Mutating a helical minibinder against TerB

A phenylalanine sat among leucines and tyrosines on a helical face of the target, tellurite resistance protein TerB, with acidic residues and a lysine nearby. All structures and binding effects described here were computed rather than measured.

Target sequence: MIDRNRLYDAFGELIYAIAVADGIVQGEEVRALEACLENHPRAKEIKWSFDYEKSRKTTMEYAYHKAIDTCKENGPDAEYLFFIEVLESVAHSNEMEPEQLEMIDRFETELKSKFLDDYIKENN

Starting binder: SEREFLMRAFILFLDIRILKRRARSAEAKRLIREAERLHEELRRSTSPRRRRELEREIKETIRRIRAQ

A model of the two together, with the target as the first chain:
Amino acid sequence: MIDRNRLYDAFGELIYAIAVADGIVQGEEVRALEACLENHPRAKEIKWSFDYEKSRKTTMEYAYHKAIDTCKENGPDAEYLFFIEVLESVAHSNEMEPEQLEMIDRFETELKSKFLDDYIKENN
Amino acid sequence: SEREFLMRAFILFLDIRILKRRARSAEAKRLIREAERLHEELRRSTSPRRRRELEREIKETIRRIRAQ
């Protein structure tokens, strides 16, 4: 398990990648993010990370790769259920685009593959 | 260990979500709802015996979904 700050920074990066997938971050996506974060104890850190990537105009692919590499390093975590719920809420806030759906599918597939490989190595 | 359980449970969770996006038949969709119910019960379970039983049932349900 990695440092928690790094994990929540990666979550902000991933939300940014989903939000920018259609070219620009829409106001509805920002509002959906804020609604999902309302009572989360790391809300400020997640939002800061999202805003930072937005301010730098980070490319979708760079943000995605940075985020998933961090999640792969961390391993399984109870917070991923929350992460996935937020990603879907942000994507659905402005009608989910095919690229957003593909990115969610890619994230989940890559994460599953990594954690399955880790589980096999730990038990074989 | 609790870490190994979290890993297995999360892998099953992802399996269900990936299959849910790809499900086309009514039977596949029904089996997915069953898998989701079982996984929610798995999340609440603290008994090692109950966890193993639920994991086995979820895996079998997933196998049936993939056969659709």
């Amino acid at each position: 398990m990695i440092d928690r700050n790094r994990l929540y920074d990666a979550f902000g990066e991933l939300i940014y990648a989903i939000a920018v997938a259609d070219g620009i971050v829409q106001g509805e996506e920002v509002r959906a993010l804020e609604a999902c974060l309302e009572n989360h104890p790391r809300a400020k850190e997640i939002k800061w990370s999202f805003d930072y990537e937005k301010s730098r105009k980070t490319t979708m692919e760079y943000a995605y790769h940075k985020a998933i590499d961090t999640c792969k390093e961390n391993g399984p975590d109870a917070e991923y259920l929350f992460f996935i719920e937020v990603l879907e809420s942000v994507a659905h806030s402005n009608e989910m685009e095919p690229e957003q759906l593909e990115m969610i599918d890619r994230f989940e597939t890559e994460l599953k593959s990594k954690f399955l490989d880790d589980y096999i190595k730990e038990n074989n | 260990s609790e870490r190994e359980f979290l890993m297995r449970a999360f892998i099953l969770f992802l399996d269900i979500r990936i299959l849910k996006r790809r499900a086309r038949s009514a039977e596949a969709k029904r089996l997915i709802r069953e898998a989701e119910r079982l996984h929610e019960e798995l999340r609440r379970s603290t008994s090692p015996r109950r966890r193993r039983e639920l994991e086995r049932e979820i895996k079998e349900t997933i196998r049936r979904i993939r056969a659709q």

The binder had 68 residues, so any higher residue number belongs to the target. Each design was made from, and compared with, the best design so far.

1. The first design changed phenylalanine 10 to leucine and arginine 17 to lysine, both in the binder's first helix. The phenylalanine had touched Tyr80, Leu81, Ile84, Leu111 and Phe115, while the arginine paired with Glu88 and Glu108. With these mutations, binding was predicted to improve greatly, and both were kept. Leu10 settled toward Pro76 and Asp77, Lys17 retained the Glu88 salt bridge, and the binder's Arg21 gained one there too. Smaller side chains may have let the helix seat better, though neither mutation was tested alone.

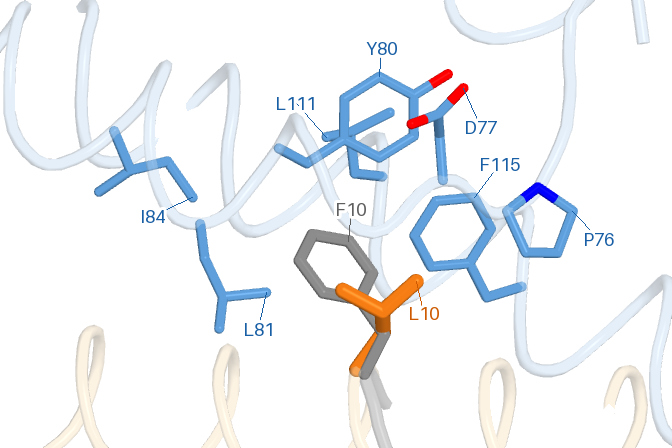
Phenylalanine 10 to leucine near Tyr80, Leu81 and Phe115, with the old side chain gray, the new one orange and target residues blue. These views use one predicted model apiece and draw its polar contacts as dashes; some don't hold up in repeat predictions, and the text doesn't count them.

2. Arginine 3 to glutamine replaced a residue near the start of the first helix that formed a salt bridge with the target's Glu122. The mutation rendered the binder less potent in the prediction and was dropped. Gln3 made no lasting contact, which suggested that the charge pair helped secure this end of the helix.

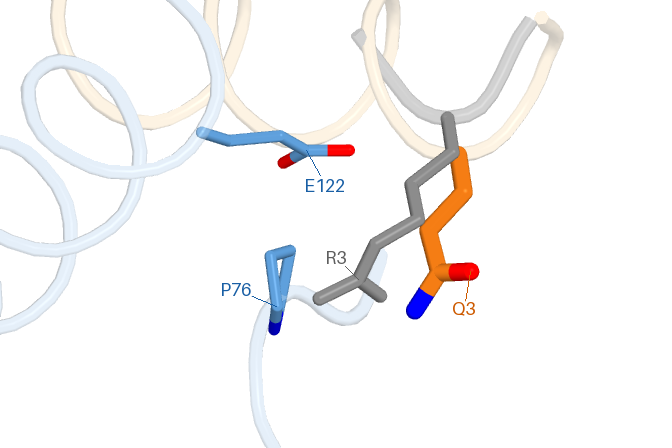
Arginine 3 to glutamine, with the target's Pro76 and Glu122.

3. Isoleucine 11 to tryptophan came with arginine 22 to tyrosine. The isoleucine had rested on Phe115 and Leu116, and the arginine had paired with Asp105. The variant was predicted to bind far worse, and could not be placed reliably on the target. An indole may have been too bulky at position 11, but the two effects were not separated.

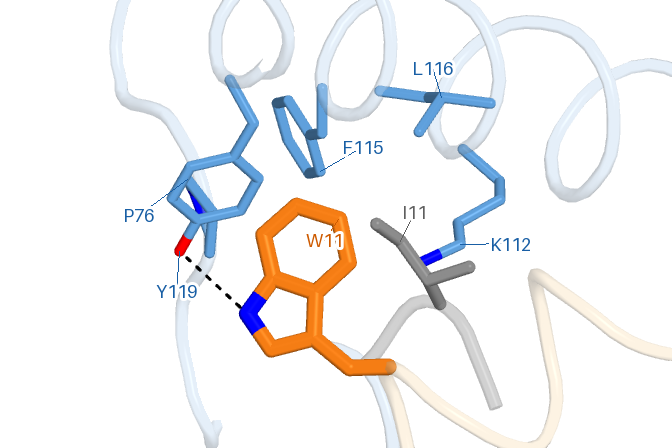
Isoleucine 11 to tryptophan, with the target's Phe115 and Leu116.

4. Glutamate 4 to leucine was combined with leucine 14 to aspartate. The glutamate had only grazed Glu122 and Asn123, whereas the leucine lay against Glu108, Leu111, Lys112 and Phe115. Binding was expected to be severely compromised, and no dependable binding mode emerged. Forcing a carboxylate into a packed position beside Glu108 was the likelier problem.

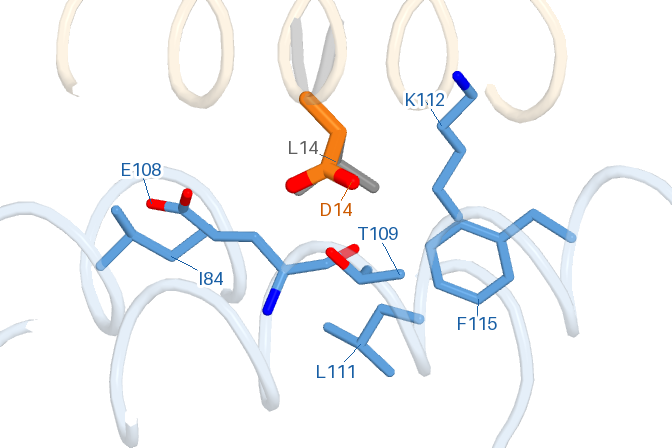
Leucine 14 to aspartate, overlaid on the earlier pose near the target's Glu108, Leu111 and Lys112.

5. This design joined glutamate 4 to leucine, methionine 7 to phenylalanine and serine 47 to aspartate. The glutamate had skimmed Glu122 and Asn123, the methionine had touched Pro76, Phe115, Asp118 and Tyr119, and the serine, in a loop, had no regular partner. Together the mutations made the modelled binder more potent, and all three were carried forward. Leu4 now lay against Tyr119, Glu122 and Asn123, Phe7 added Glu122 to the methionine's contacts, and Asp47 stayed off the interface. Fuller packing and the removal of a negative charge near Glu122 could both have contributed.

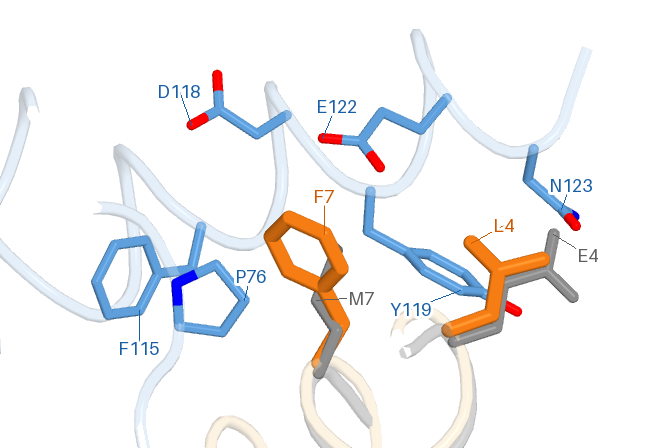
Methionine 7 to phenylalanine and glutamate 4 to leucine, with the target's Phe115, Tyr119 and Glu122.

6. Arginine 43 to methionine altered a residue of the binder's second helix that leaned on the target's Leu81. The variant was predicted to bind better and became the best design so far. Met43 touched the same leucine, and the binder's Leu10 regained a contact with Asp77 lost in the previous design. An uncharged, greasy side chain was presumably a better neighbor for Leu81.

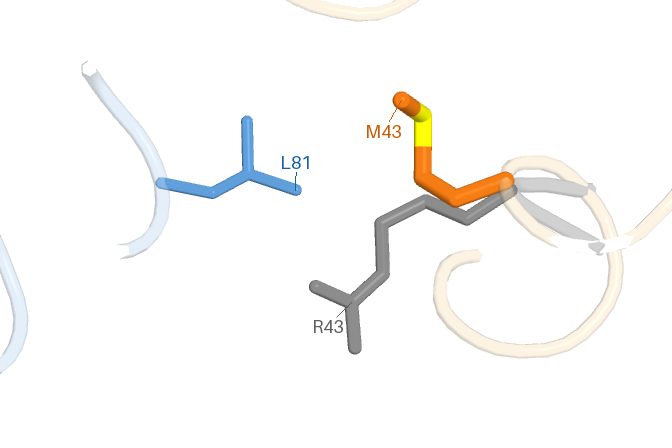
Arginine 43 to methionine, with the target's Leu81.

7. Leucine 6 to tyrosine, arginine 8 to methionine and phenylalanine 13 to tryptophan came next. The leucine had covered Pro76, Asp77 and Ala78, the arginine Tyr119, and the phenylalanine Leu81 and Ile84. Predicted binding suffered badly. Met8 and Trp13 kept their predecessors' partners, but Tyr6 came away from the target, and the binder's Arg3, Leu10 and Lys17 each lost a contact. The larger rings may have disturbed how the helix sat along the target's loop.

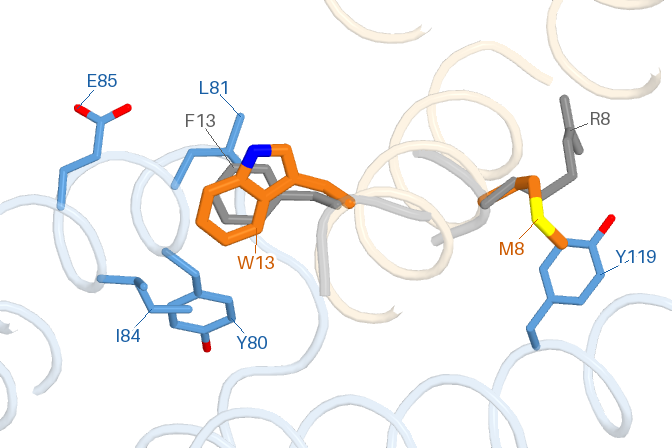
Phenylalanine 13 to tryptophan and arginine 8 to methionine, with the target's Leu81, Ile84 and Tyr119.

8. Phenylalanine 13 to arginine accompanied aspartate 15 to glutamate and arginine 21 to methionine. The phenylalanine had lain on Leu81 and Ile84, the aspartate had paired with Lys112, and the arginine had bridged Glu88, Asp105 and Glu108. The mutations left the binder far less potent by prediction, with no credible placement on the target. A hydrophobic contact and two charged sites had changed at once, so any could have been responsible.

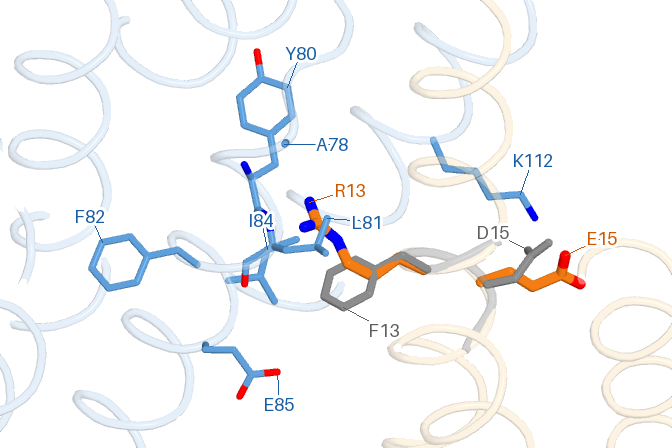
Aspartate 15 to glutamate and phenylalanine 13 to arginine, overlaid on the earlier pose near the target's Leu81, Ile84 and Lys112.

9. Arginine 3 to serine was paired with lysine 17 to histidine. The arginine had engaged Pro76 and Glu122, while the lysine lay across Ile84 and bridged Glu85 and Glu88. The variant was computed to bind worse. Ser3 had no stable partner, His17 made only a hydrogen bond to Glu88, and the binder's Leu4 and Leu6 lost contacts. Since replacing Arg3 alone had already hurt, the histidine was not necessarily at fault.

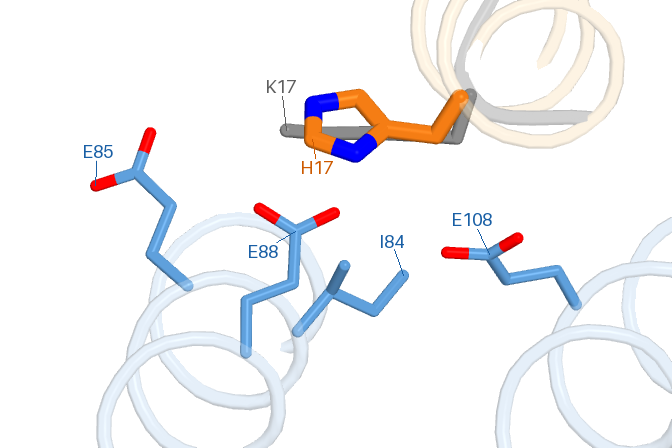
Lysine 17 to histidine, with the target's Ile84, Glu85 and Glu88.

10. Arginine 21 to methionine was then made alone. Besides bridging Glu88, Asp105 and Glu108, this arginine had rested against Leu101 and Ile104. Binding was predicted to be heavily compromised. Met21 held none of those contacts, and the binder's Leu10 parted from Phe115. A long nonpolar chain apparently could not stand in for a positive charge within this acidic cluster.

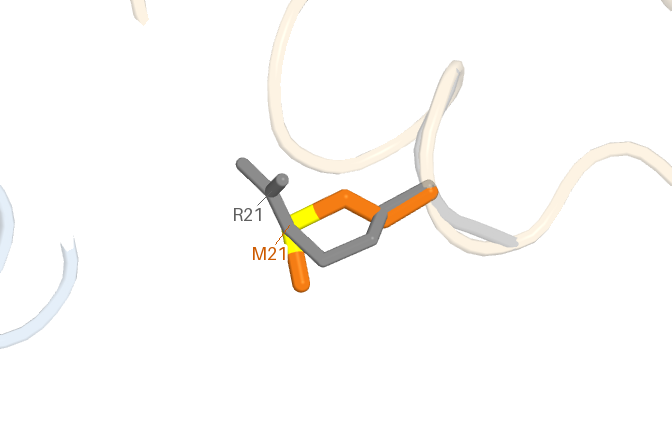
Arginine 21 to methionine, with the earlier binder superimposed on the variant's pose.

11. Arginine 8 to aspartate and isoleucine 11 to glycine replaced side chains that lay, respectively, on Tyr119 and on Phe115 and Leu116. The pair rendered the modelled binder much less potent. Asp8 only brushed Tyr119, Gly11 scarcely reached Lys112, and the binder's Arg3 and Leu4 lost some packing. Glycine probably emptied a hydrophobic contact and destabilized the helix, while aspartate may have been unwelcome near an acidic surface.

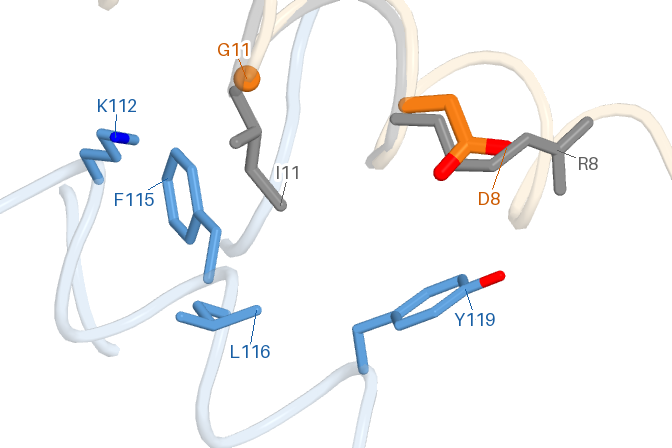
Isoleucine 11 to glycine and arginine 8 to aspartate, with the target's Phe115, Leu116 and Tyr119.

12. Arginine 21 to glutamine came with arginine 66 to histidine. The former arginine had occupied the acidic cluster, and the latter, in the third helix, had sat near the like-charged Lys112. The variant was predicted to bind far worse. The binder adopted a different pose, with Gln21 unengaged and His66 against the target's Met1. As with methionine, losing the charge at position 21 seemed the likeliest cause.

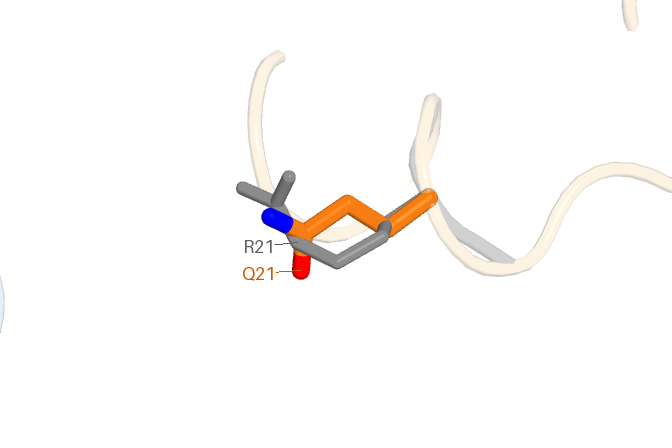
Arginine 21 to glutamine, with the earlier binder superimposed on the variant's pose.

13. Aspartate 15 to lysine reversed the charge of a first-helix residue that formed a salt bridge with the target's Lys112. Expected binding fell sharply, and no trustworthy arrangement of the complex remained. This single mutation probably turned an attraction into a repulsion, at a lysine that already had the binder's Arg66 nearby.

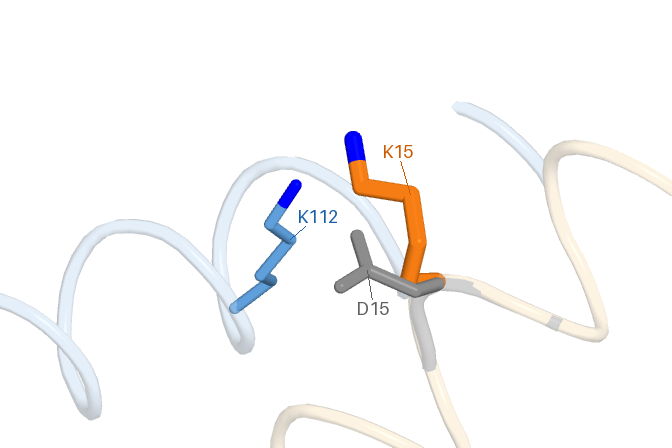
Aspartate 15 to lysine, overlaid on the earlier pose beside the target's Lys112.

14. Arginine 22 to threonine replaced a salt-bridge partner of the target's Asp105. The mutation left the binder neither more nor less potent in the prediction, and was not kept. Thr22 made no persistent contact. The bridge thus looked dispensable, perhaps because the binder's Arg21 already engaged the same aspartate.

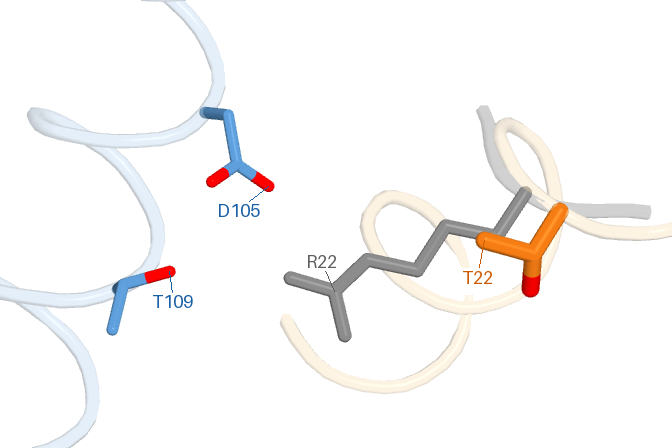
Arginine 22 to threonine, with the target's Asp105 and Thr109.

15. Phenylalanine 7 to isoleucine was combined with lysine 17 to glutamine. The ring had touched Pro76, Phe115, Asp118, Tyr119 and Glu122, and the lysine Ile84, Glu85 and Glu88. The variant was predicted to bind about as well, so the best design so far stood. Ile7 retained Pro76, Phe115 and Tyr119, and Gln17 retained Ile84 without the salt bridges. Nonpolar packing may have been what mattered at both positions, although a new hydrogen bond from the binder's Arg3 to the Pro76 backbone could have offset a loss.

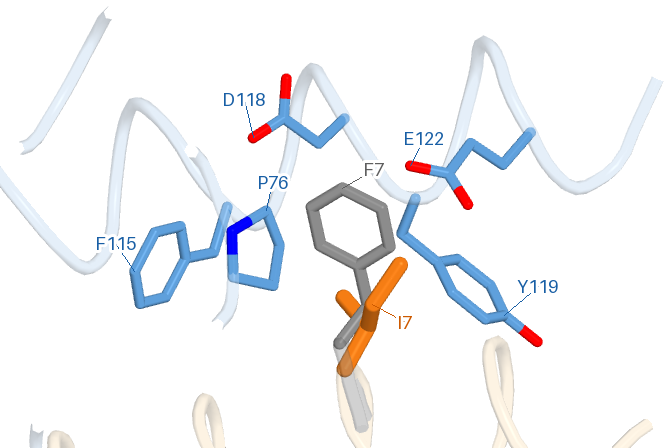
Phenylalanine 7 to isoleucine, with the target's Pro76, Phe115 and Tyr119.

16. This design combined arginine 3 to lysine, leucine 10 to histidine and isoleucine 11 to asparagine. The arginine had reached Pro76 and Glu122, the leucine had nestled among Pro76, Asp77, Tyr80, Leu81 and Phe115, and the isoleucine had covered Phe115 and Leu116. Computed binding was greatly impaired, and the binder's position became uncertain. Two polar side chains facing the hydrophobic patch around Phe115 offered a more plausible explanation than the conservative change at position 3.

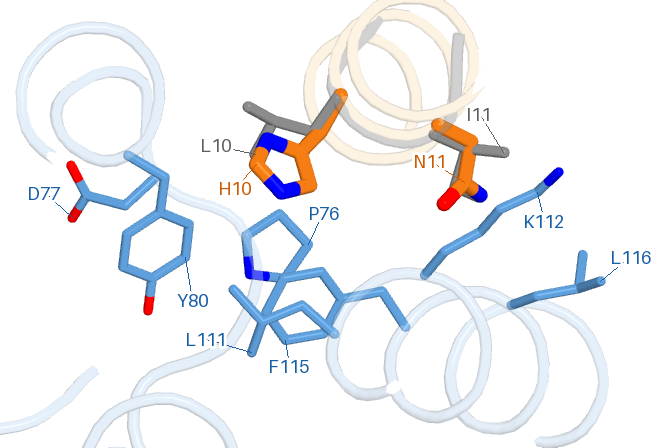
Leucine 10 to histidine and isoleucine 11 to asparagine, with the target's Tyr80, Phe115 and Leu116.

17. Leucine 10 to tyrosine and phenylalanine 13 to leucine altered two neighbors of the target's Leu81, the first also touching Tyr80 and Phe115 and the second Ile84. The mutations were predicted to make the binder far less potent, and no convincing complex formed. The starting design had accommodated phenylalanine at position 10, so size alone was an incomplete explanation. The added hydroxyl or thinner packing at position 13 may have contributed.

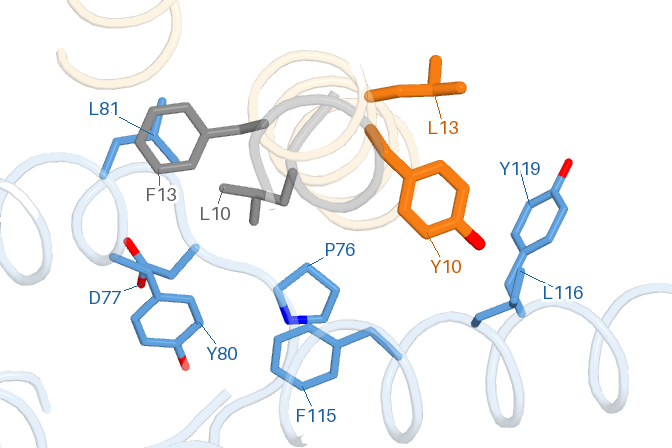
Leucine 10 to tyrosine and phenylalanine 13 to leucine, with the target's Tyr80, Leu81 and Phe115.

18. Leucine 4 to alanine, leucine 10 to isoleucine and isoleucine 11 to threonine were made together. The first residue had lain on Tyr119, Glu122 and Asn123, and the other two had shared Phe115. The variant was expected to bind worse. Ala4 hardly reached the target, Ile10 lost Leu81, and Thr11 still met Phe115 and Leu116. Reduced hydrophobic coverage was a likely cause, though no single mutation could be blamed.

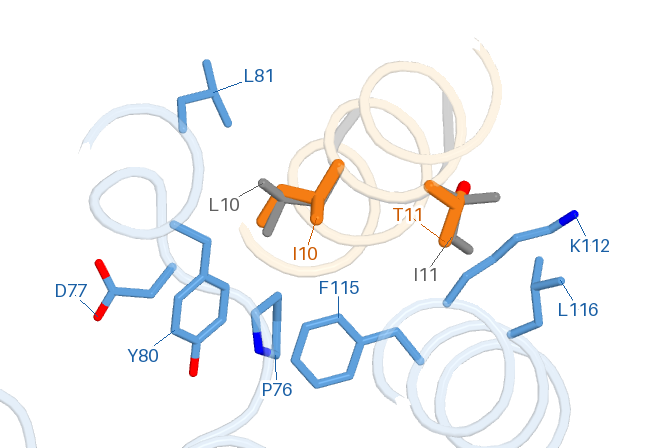
Leucine 10 to isoleucine and isoleucine 11 to threonine, with the target's Leu81, Phe115 and Leu116.

19. Leucine 4 to phenylalanine came with glutamate 57 to glutamine. The leucine had contacted Tyr119, Glu122 and Asn123, while the glutamate, in the third helix, had no consistent target partner. Predicted binding was essentially untouched, and neither mutation was kept. Phe4 met the same residues and Gln57 stayed unengaged, suggesting that leucine already covered this edge adequately.

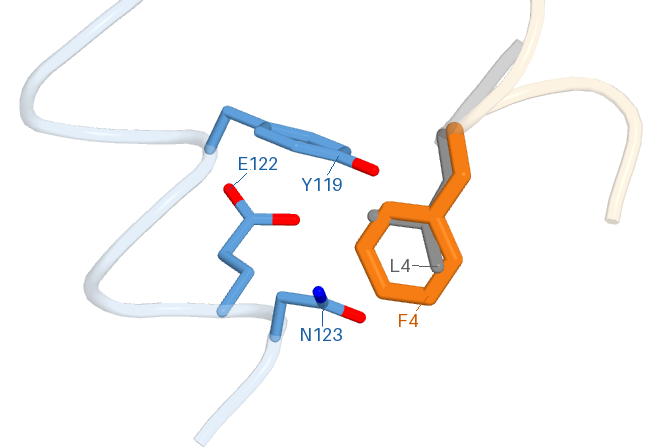
Leucine 4 to phenylalanine, with the target's Tyr119, Glu122 and Asn123.

The best design overall was design 6, which differed from the start in carrying Leu4, Phe7, Leu10, Lys17, Met43 and Asp47. It was predicted to bind far better than the starting binder, and its interface was modelled with confidence.

Final binder: SERLFLFRALILFLDIKILKRRARSAEAKRLIREAERLHEELMRSTDPRRRRELEREIKETIRRIRAQ

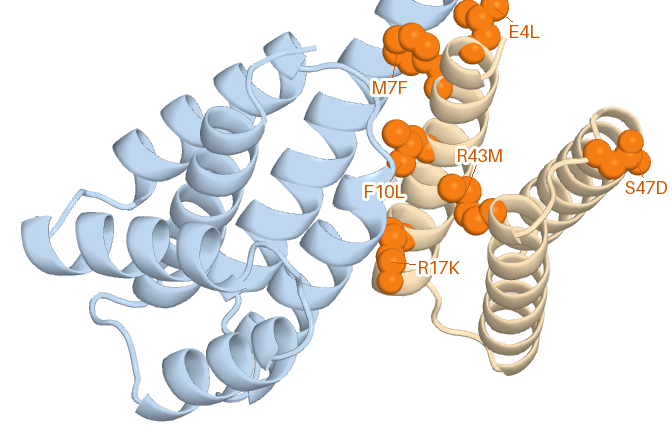
The final complex, with the target pale blue, the binder pale orange and side chains that differ from the start as orange spheres.

Against this face of TerB, the predictions favored a helix with a hydrophobic stripe held in place by complementary charges. The binder's Phe7, Leu10 and Ile11 surrounded the target's Phe115, Leu14 lay against Leu111, and Phe13 and Met43 covered Leu81. Leucine was the preferred residue at position 10, and methionine did better than arginine at 43. There appeared to be more freedom at position 4 (leucine or phenylalanine) and position 7 (phenylalanine or isoleucine).

Among the binder's charges, single mutations supported Arg21 in the cluster of Glu88, Asp105 and Glu108, Asp15 opposite Lys112, and Arg3 beside Glu122. The salt bridge from Arg22, and possibly those from Lys17, mattered less. The predictions argued against neutralizing position 3 or 21 and against a positive charge at 15. On the weaker evidence of combined mutations, they also disfavored polar or charged residues at 10, 11, 13 and 14, glycine at 11, and bulky aromatics at 6, 10 and 11.